The target is a YciI family protein from Nocardia.

Target sequence: MAYFVLKFVPHRPDFPADLSAAESSVMNEHFAYWQKCLQDRIAVVYGPVGDPGGVWGLAVVEVGTLADAHALRDRDPVVVGDLGVTEVYPMLNALVR

Starting nanobody, numbered sequentially like the target: EVQLVESGGGVVQPGGSLRLSCAASGSTGFVYQMAWYRQAPGKQRELVALIRVGNVTKSADSVKGRFTISRVNAKDTVYLQMNSLRPEDTALYYCYMLSFINALPFNYWGQGTLVTVSS

Co-folded model of the target and the binder:
Amino acid sequence: MAYFVLKFVPHRPDFPADLSAAESSVMNEHFAYWQKCLQDRIAVVYGPVGDPGGVWGLAVVEVGTLADAHALRDRDPVVVGDLGVTEVYPMLNALVR
Amino acid sequence: EVQLVESGGGVVQPGGSLRLSCAASGSTGFVYQMAWYRQAPGKQRELVALIRVGNVTKSADSVKGRFTISRVNAKDTVYLQMNSLRPEDTALYYCYMLSFINALPFNYWGQGTLVTVSS
């Protein structure tokens, strides 16, 4: 098992200000997707990061391979709905609770 | 329910000053950003100034050096100090807040306070 960082970077720099109805729908699906990942113990932690330069999304996942992490990225509703781009990075070491 | 209440608008002469305030009430969650927007008759709503976590601020070019946004750290209250007012600053000024509850974003708008700059 290995740990991976998924970093969601929204396309528009003011996201999630003034969400459209379409964006809101995708965000609700996105939240449900990661809640399921937390419940299944695939995700270690998930949440928006309050970076003063712009909000971005963090997930840390425990999966077998980089390909597994890419699959999680590709199924994320914010990626499917083209609200931004998710970067995937292996953690070189991870200390967890 | 979260409510934003603006105050401090009014009528002033060119070159005058006003201080707008906006107080948030209710369970606001984690407040990422508060801001002031304005809308003049026949124009689109435009950002005037914002303040984010860490007291990072940004202002529109049209108000730089004249308007200052600030907040009280222990409260969900934001101020806009407006100096050297011009007739083109006449608008309805809206308070805006972006917050997060359980990782979900929530956007809130006040009802606005009118600023009129005229002789």

All structures and binding changes here were computed from modelled interfaces rather than measured.

## Variant 1: Y96→S/L104→N

The predicted effect of Y96→S/L104→N, both in the binder's CDR3, was essentially nil. Serine gave up the tyrosine's contact with target A17, although binder L98 picked that residue up. N104 only grazed the helix residue F31, which leucine had rested against. Neither original side chain seemed essential, and the starting design remained the parent sequence.

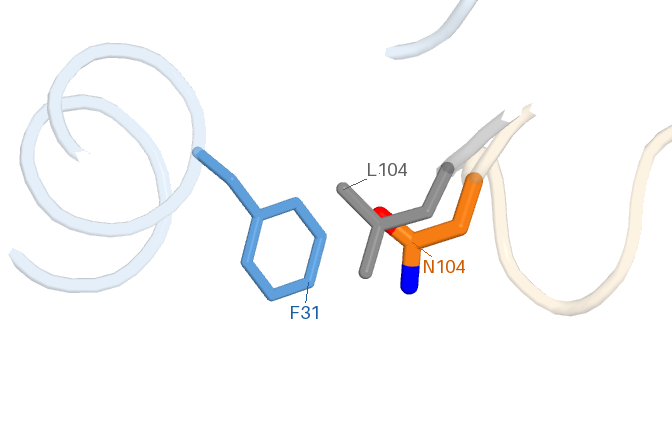
L104→N beside target F31, with the old side chain gray, the new one orange and target residues blue. Each close-up shows one of several predicted models, with close polar atoms joined by dashes; some don't hold up in repeat predictions, and the text doesn't count them.

## Variant 2: F100→L

Grafting F100→L onto the parent sequence greatly loosened its predicted grip. This CDR3 phenylalanine had lain against target P16, P48 and V55, and with leucine the model could not place the binder reliably. Prolines stack well against aromatic rings, so a smaller, branched side chain probably could not fill the same role.

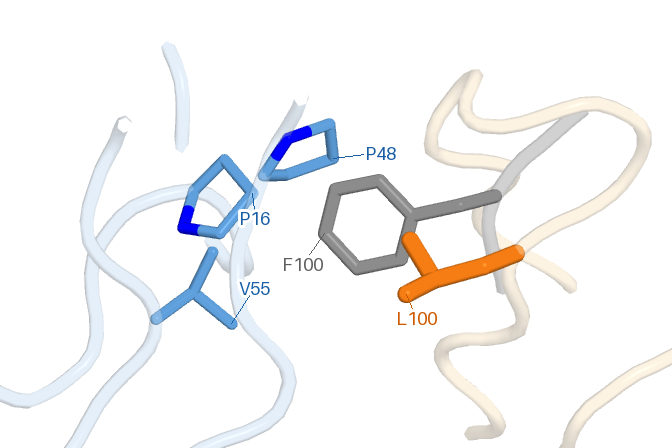
F100→L with target P16, P48 and V55.

## Variant 3: Y96→K

With Y96→K, predicted binding improved. Lysine traded the contact with target A17 for a salt bridge to neighboring D18, while binder L98 again covered A17. The binder apparently gained a charge pair at little cost in packing. This became the parent sequence.

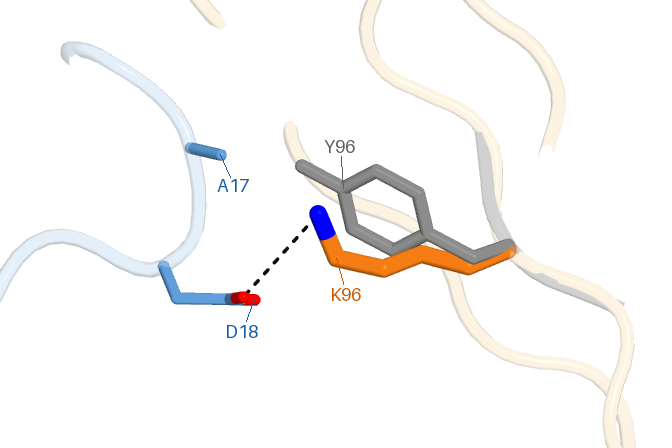
Y96→K with target A17 and D18.

## Variant 4: Y32→W/R52→I/N107→L

In short, the prediction for Y32→W/R52→I/N107→L was much worse. No dependable binding mode emerged. Y32 in CDR1 had packed against target G50, D51 and V55 and hydrogen-bonded to the backbone of D51 and G54. R52 in CDR2 had bonded to the backbone of target P52, and N107 in CDR3 to that of P16 and D18. Each replacement removed or altered a polar group, so the blame could not be assigned to one.

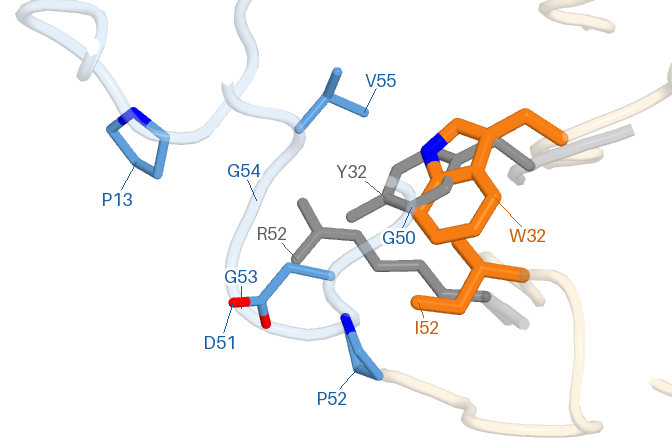
Y32→W/R52→I with target P13 and the G50–V55 loop.

## Variant 5: Y32→V/F100→W

With Y32→V/F100→W engineered in, the binder was expected to be a far looser partner, and its position became uncertain. Valine lacked the tyrosine's reach and hydroxyl, while tryptophan added bulk against target P16, P48 and V55. Either could have been responsible.

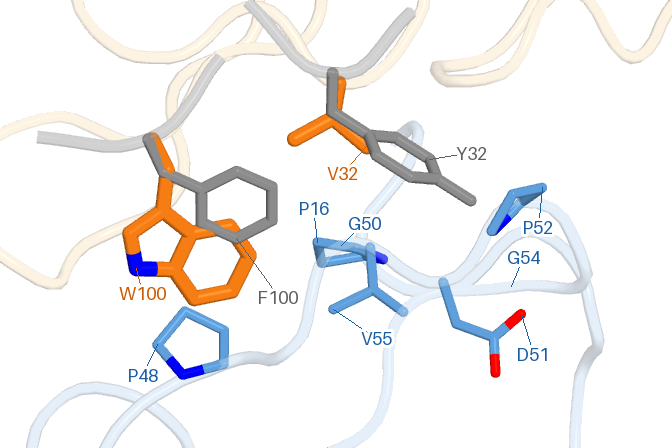
Y32→V/F100→W with target P16, P48, G50, D51 and V55.

## Variant 6: K58→R

With K58→R, computed binding came out about equal to that of the parent sequence. Neither side chain at this CDR2 position made a lasting contact with the target, and the charge was conserved. The edit was not kept.

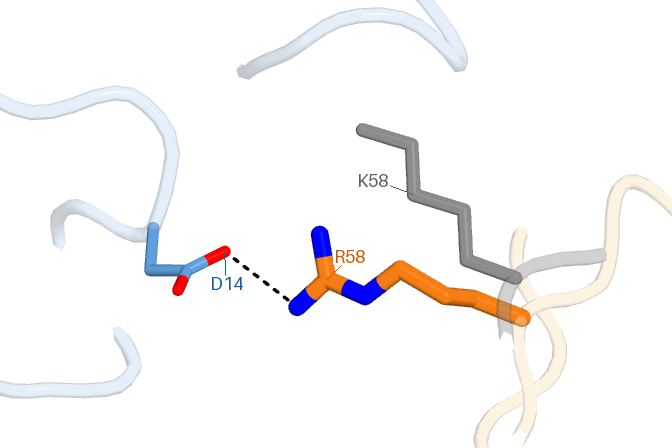
K58→R with target D14.

## Variant 7: K96→Y/N107→H

The modelled effect of K96→Y/N107→H was unfavorable. Restoring tyrosine exchanged the salt bridge to target D18 for the old A17 contact. Histidine still touched A17 and bonded to the P16 backbone, but lost the bond to the D18 backbone. Undoing the lysine could explain the drop by itself, leaving histidine's contribution unclear.

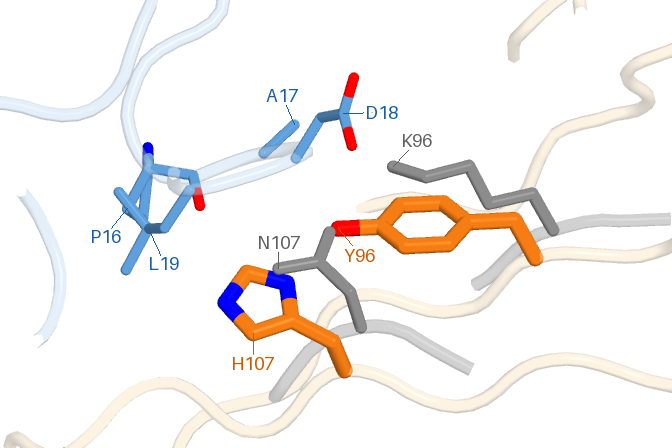
K96→Y/N107→H with target P16, A17, D18 and L19.

## Variant 8: V56→A/L104→I/N107→S

Adding V56→A/L104→I/N107→S loosened the predicted grip. In CDR2, alanine hardly reached target P52, which valine had packed against. I104 preserved the F31 contact, but S107 kept only the D18 backbone bond, losing P16 and A17. The shortened side chains were the likelier culprits, and new packing by binder Y32 on G54 and P105 on F31 did not compensate.

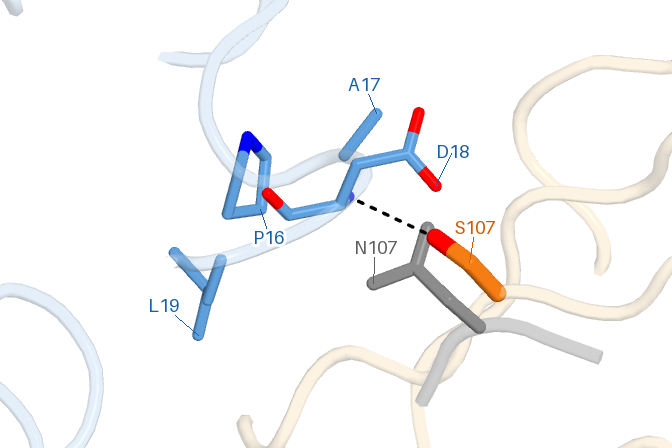
N107→S with target P16, A17, D18 and L19.

## Variant 9: Y32→N/L104→F

With Y32→N/L104→F, modelled binding weakened. Asparagine merely brushed target G50 and V55 and made none of the tyrosine's backbone bonds. F104 spread across target M27, N28 and F31, while binder R52 gained a bond to the P13 backbone and V53 reached G50. These gains may have cushioned the loss of tyrosine.

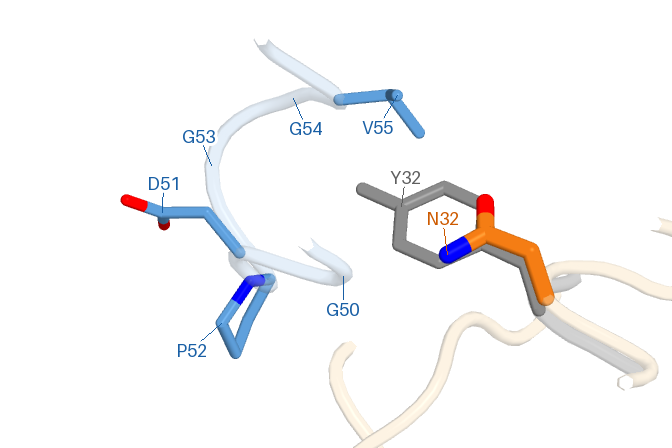
Y32→N with the target's G50–V55 loop.

## Variant 10: R52→M/V56→G/L98→F

I would sum up the prediction for R52→M/V56→G/L98→F as far worse. The model found no convincing placement. Methionine could not make arginine's side-chain hydrogen bonds, glycine removed valine's packing on target P52, and phenylalanine enlarged the CDR3 residue lying against P16 and A17. Their effects could not be separated.

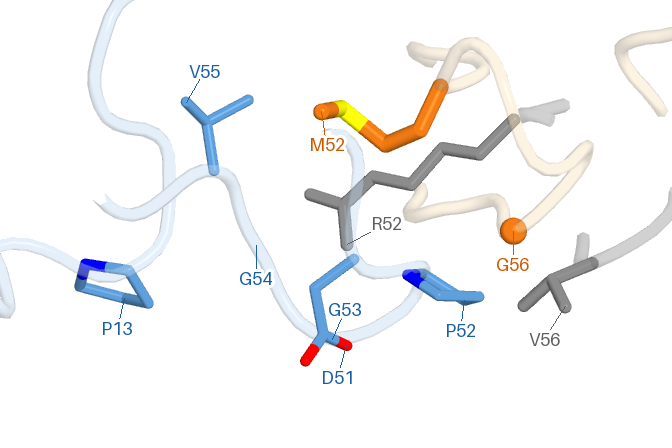
R52→M/V56→G with target P13 and D51–V55.

## Variant 11: R52→F/K96→P

R52→F/K96→P made the binder a much looser predicted partner, with no settled orientation. It removed the arginine that held target P52 and the lysine paired with D18. Proline may also have distorted the strand leading into CDR3.

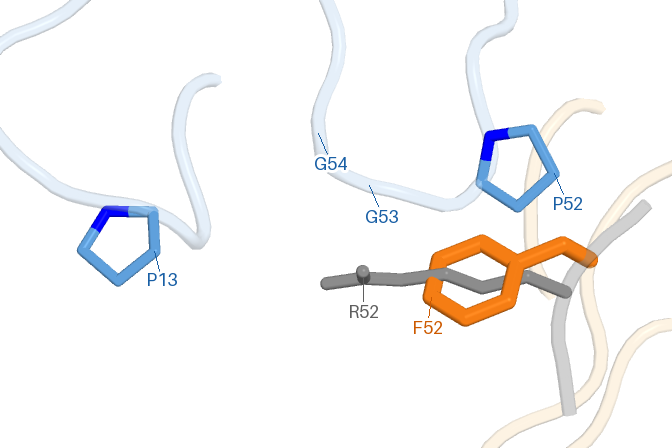
R52→F with target P13, P52, G53 and G54.

## Variant 12: Y32→I/V56→I/A103→L

With Y32→I/V56→I/A103→L, computed binding came out far weaker than for the parent sequence. I32 retained only a glancing contact with target V55. I56 still met P52, and binder V53 gained G50. In CDR3, alanine had touched target P48, whereas L103 contacted F31 and Y46 instead. Losing tyrosine's hold on the loop was the most plausible cause, though it was not isolated.

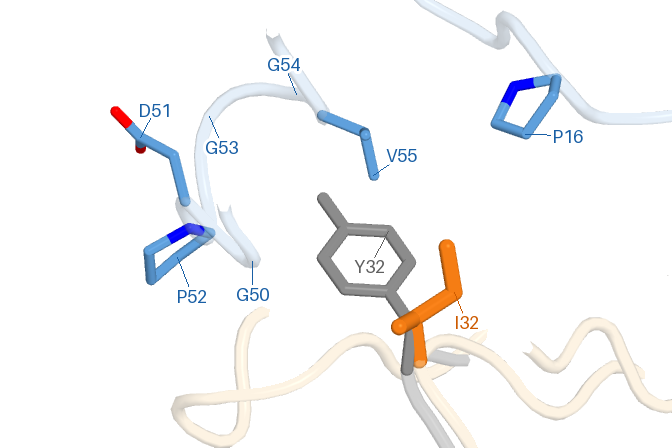
Y32→I with target P16 and the G50–V55 loop.

## Variant 13: F100→W

The predicted effect of F100→W alone was strongly unfavorable. Tryptophan touched the same target residues as phenylalanine, P16, P48 and V55, but binder A103 lost P48. That small change hardly explained so large a drop. Together with the leucine result, it suggested a site sensitive to both size and shape.

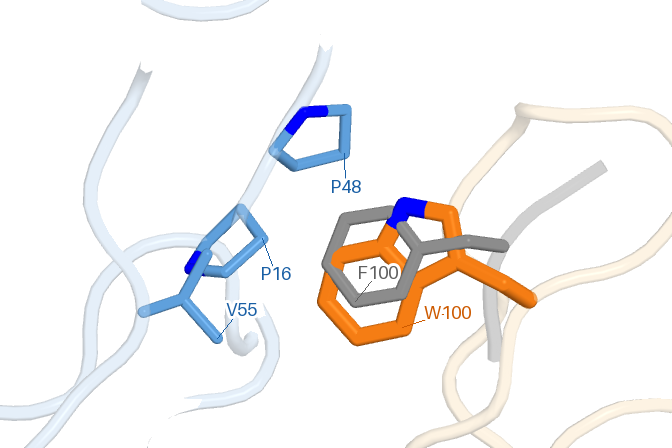
F100→W with target P16, P48 and V55.

## Variant 14: Y32→L/F100→W

Grafting on Y32→L/F100→W sharply loosened the modelled grip. Both aromatic residues flanking target V55 were replaced, and no reliable complex formed in the model. Since tryptophan was already costly alone, this said little about leucine.

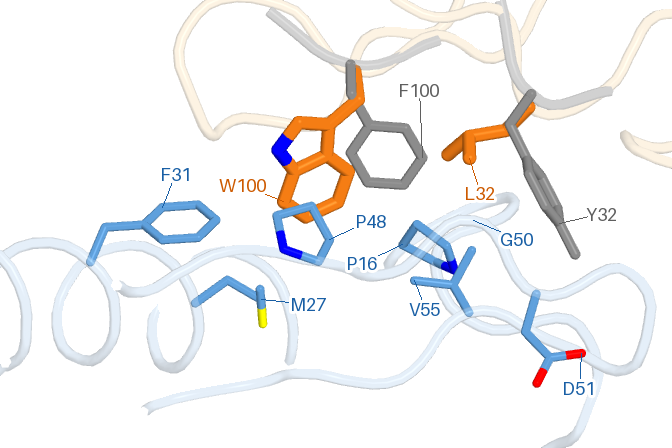
Y32→L/F100→W with target P16, F31, P48, G50, D51 and V55.

## Variant 15: F30→V/N55→G/L104→R

With F30→V/N55→G/L104→R, predicted binding improved. Arginine kept the packing on target F31 and added a hydrogen bond to N28, a good use of its long nonpolar stem and polar tip. Binder V53 gained G50 and P105 gained F31, while A103 lost P48. Positions 30 in CDR1 and 55 in CDR2 had no steady contacts before or after. R104 was thus the likeliest contributor, but the others might have affected loop shape. All three entered the parent sequence.

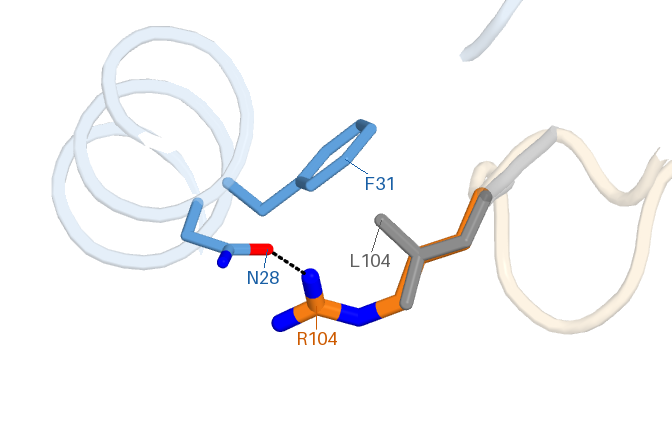
L104→R with target N28 and F31.

## Variant 16: Y32→L

In a phrase, Y32→L alone was predicted to be much worse. The binder could no longer be positioned with confidence. Leucine offered hydrophobic surface but neither a flat ring nor a hydroxyl, which tyrosine presumably needed to lie along the target's glycine-rich loop and bond to the D51 and G54 backbone.

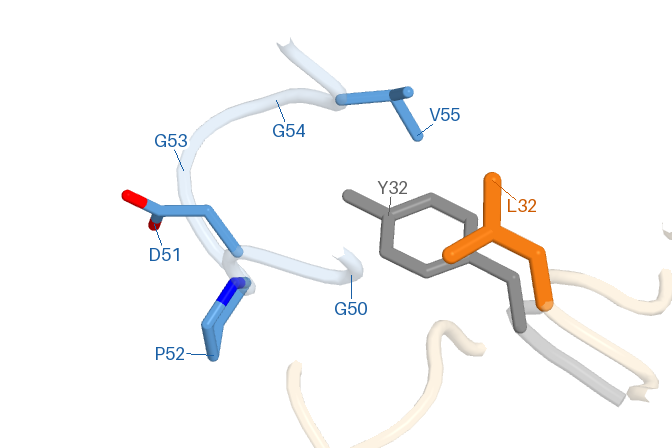
Y32→L with the target's G50–V55 loop.

## Variant 17: R52→W

With R52→W built in, the binder was expected to be a looser partner. Tryptophan preserved both the packing and the backbone bond at target P52. However, binder Y32 lost its bond to G54, and V53 lost G50, suggesting that the rigid ring disturbed how its neighbors sat on the loop.

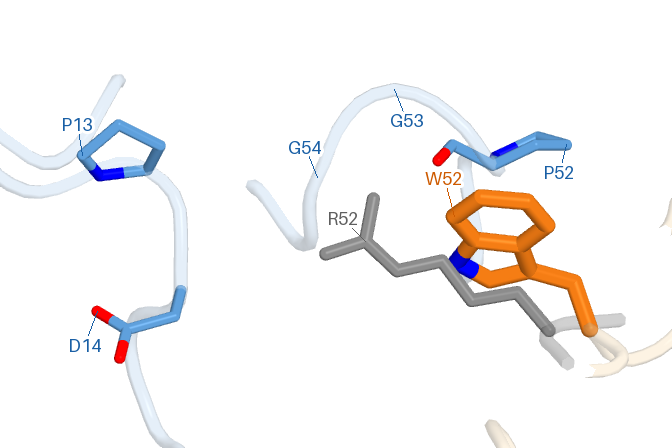
R52→W with target P13, D14, P52, G53 and G54.

## Variant 18: K58→R/A103→V

With K58→R/A103→V, computed binding came out stronger than for the parent sequence. Alanine had by then touched only target Y46, whereas valine contacted F31, Y46, G47 and P48, apparently filling space between helix and strand. R58 still made no lasting contact and had been neutral alone in an earlier background, so valine probably supplied the gain. Both edits were kept.

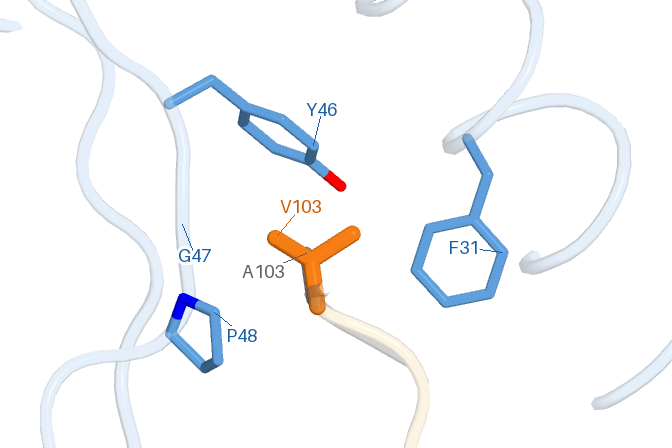
A103→V with target F31, Y46, G47 and P48.

## The resulting design

The best design carried F30→V/N55→G/K58→R/Y96→K/A103→V/L104→R. It was predicted to bind far better than the starting nanobody, with a confidently modelled interface.

Final sequence: EVQLVESGGGVVQPGGSLRLSCAASGSTGVVYQMAWYRQAPGKQRELVALIRVGGVTRSADSVKGRFTISRVNAKDTVYLQMNSLRPEDTALYYCKMLSFINVRPFNYWGQGTLVTVSS

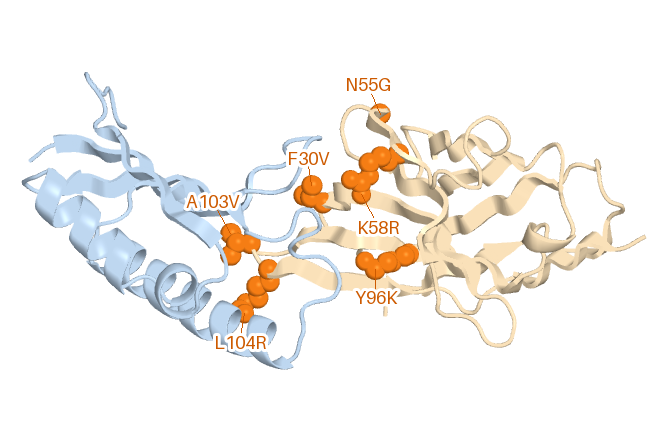
The final complex, with the target pale blue, the binder pale orange and side chains that differ from the start as orange spheres.

## What this target wants

The predictions favored two aromatic anchors on the binder: Y32, bonding to the backbone of the target's G50–V55 loop, and F100, against target P16, P48 and V55. Every variant replacing either lost ground, even when the replacement was another aromatic. Around target P52, they favored keeping binder R52 and V56, although V56 was never changed alone.

Along the target's P16–D18 loop, the preferred arrangement was a positive charge at binder position 96 for D18, leucine at 98 for packing, and asparagine at 107 for backbone bonding. Near target F31, the best design had a compact, branched hydrophobic residue at 103 and, at 104, a long side chain able to both pack and hydrogen-bond to N28.

The predictions argued against resizing the anchors, adding a bulky ring at 52 or giving up the salt bridge. Gains came with added contacts around an otherwise preserved core.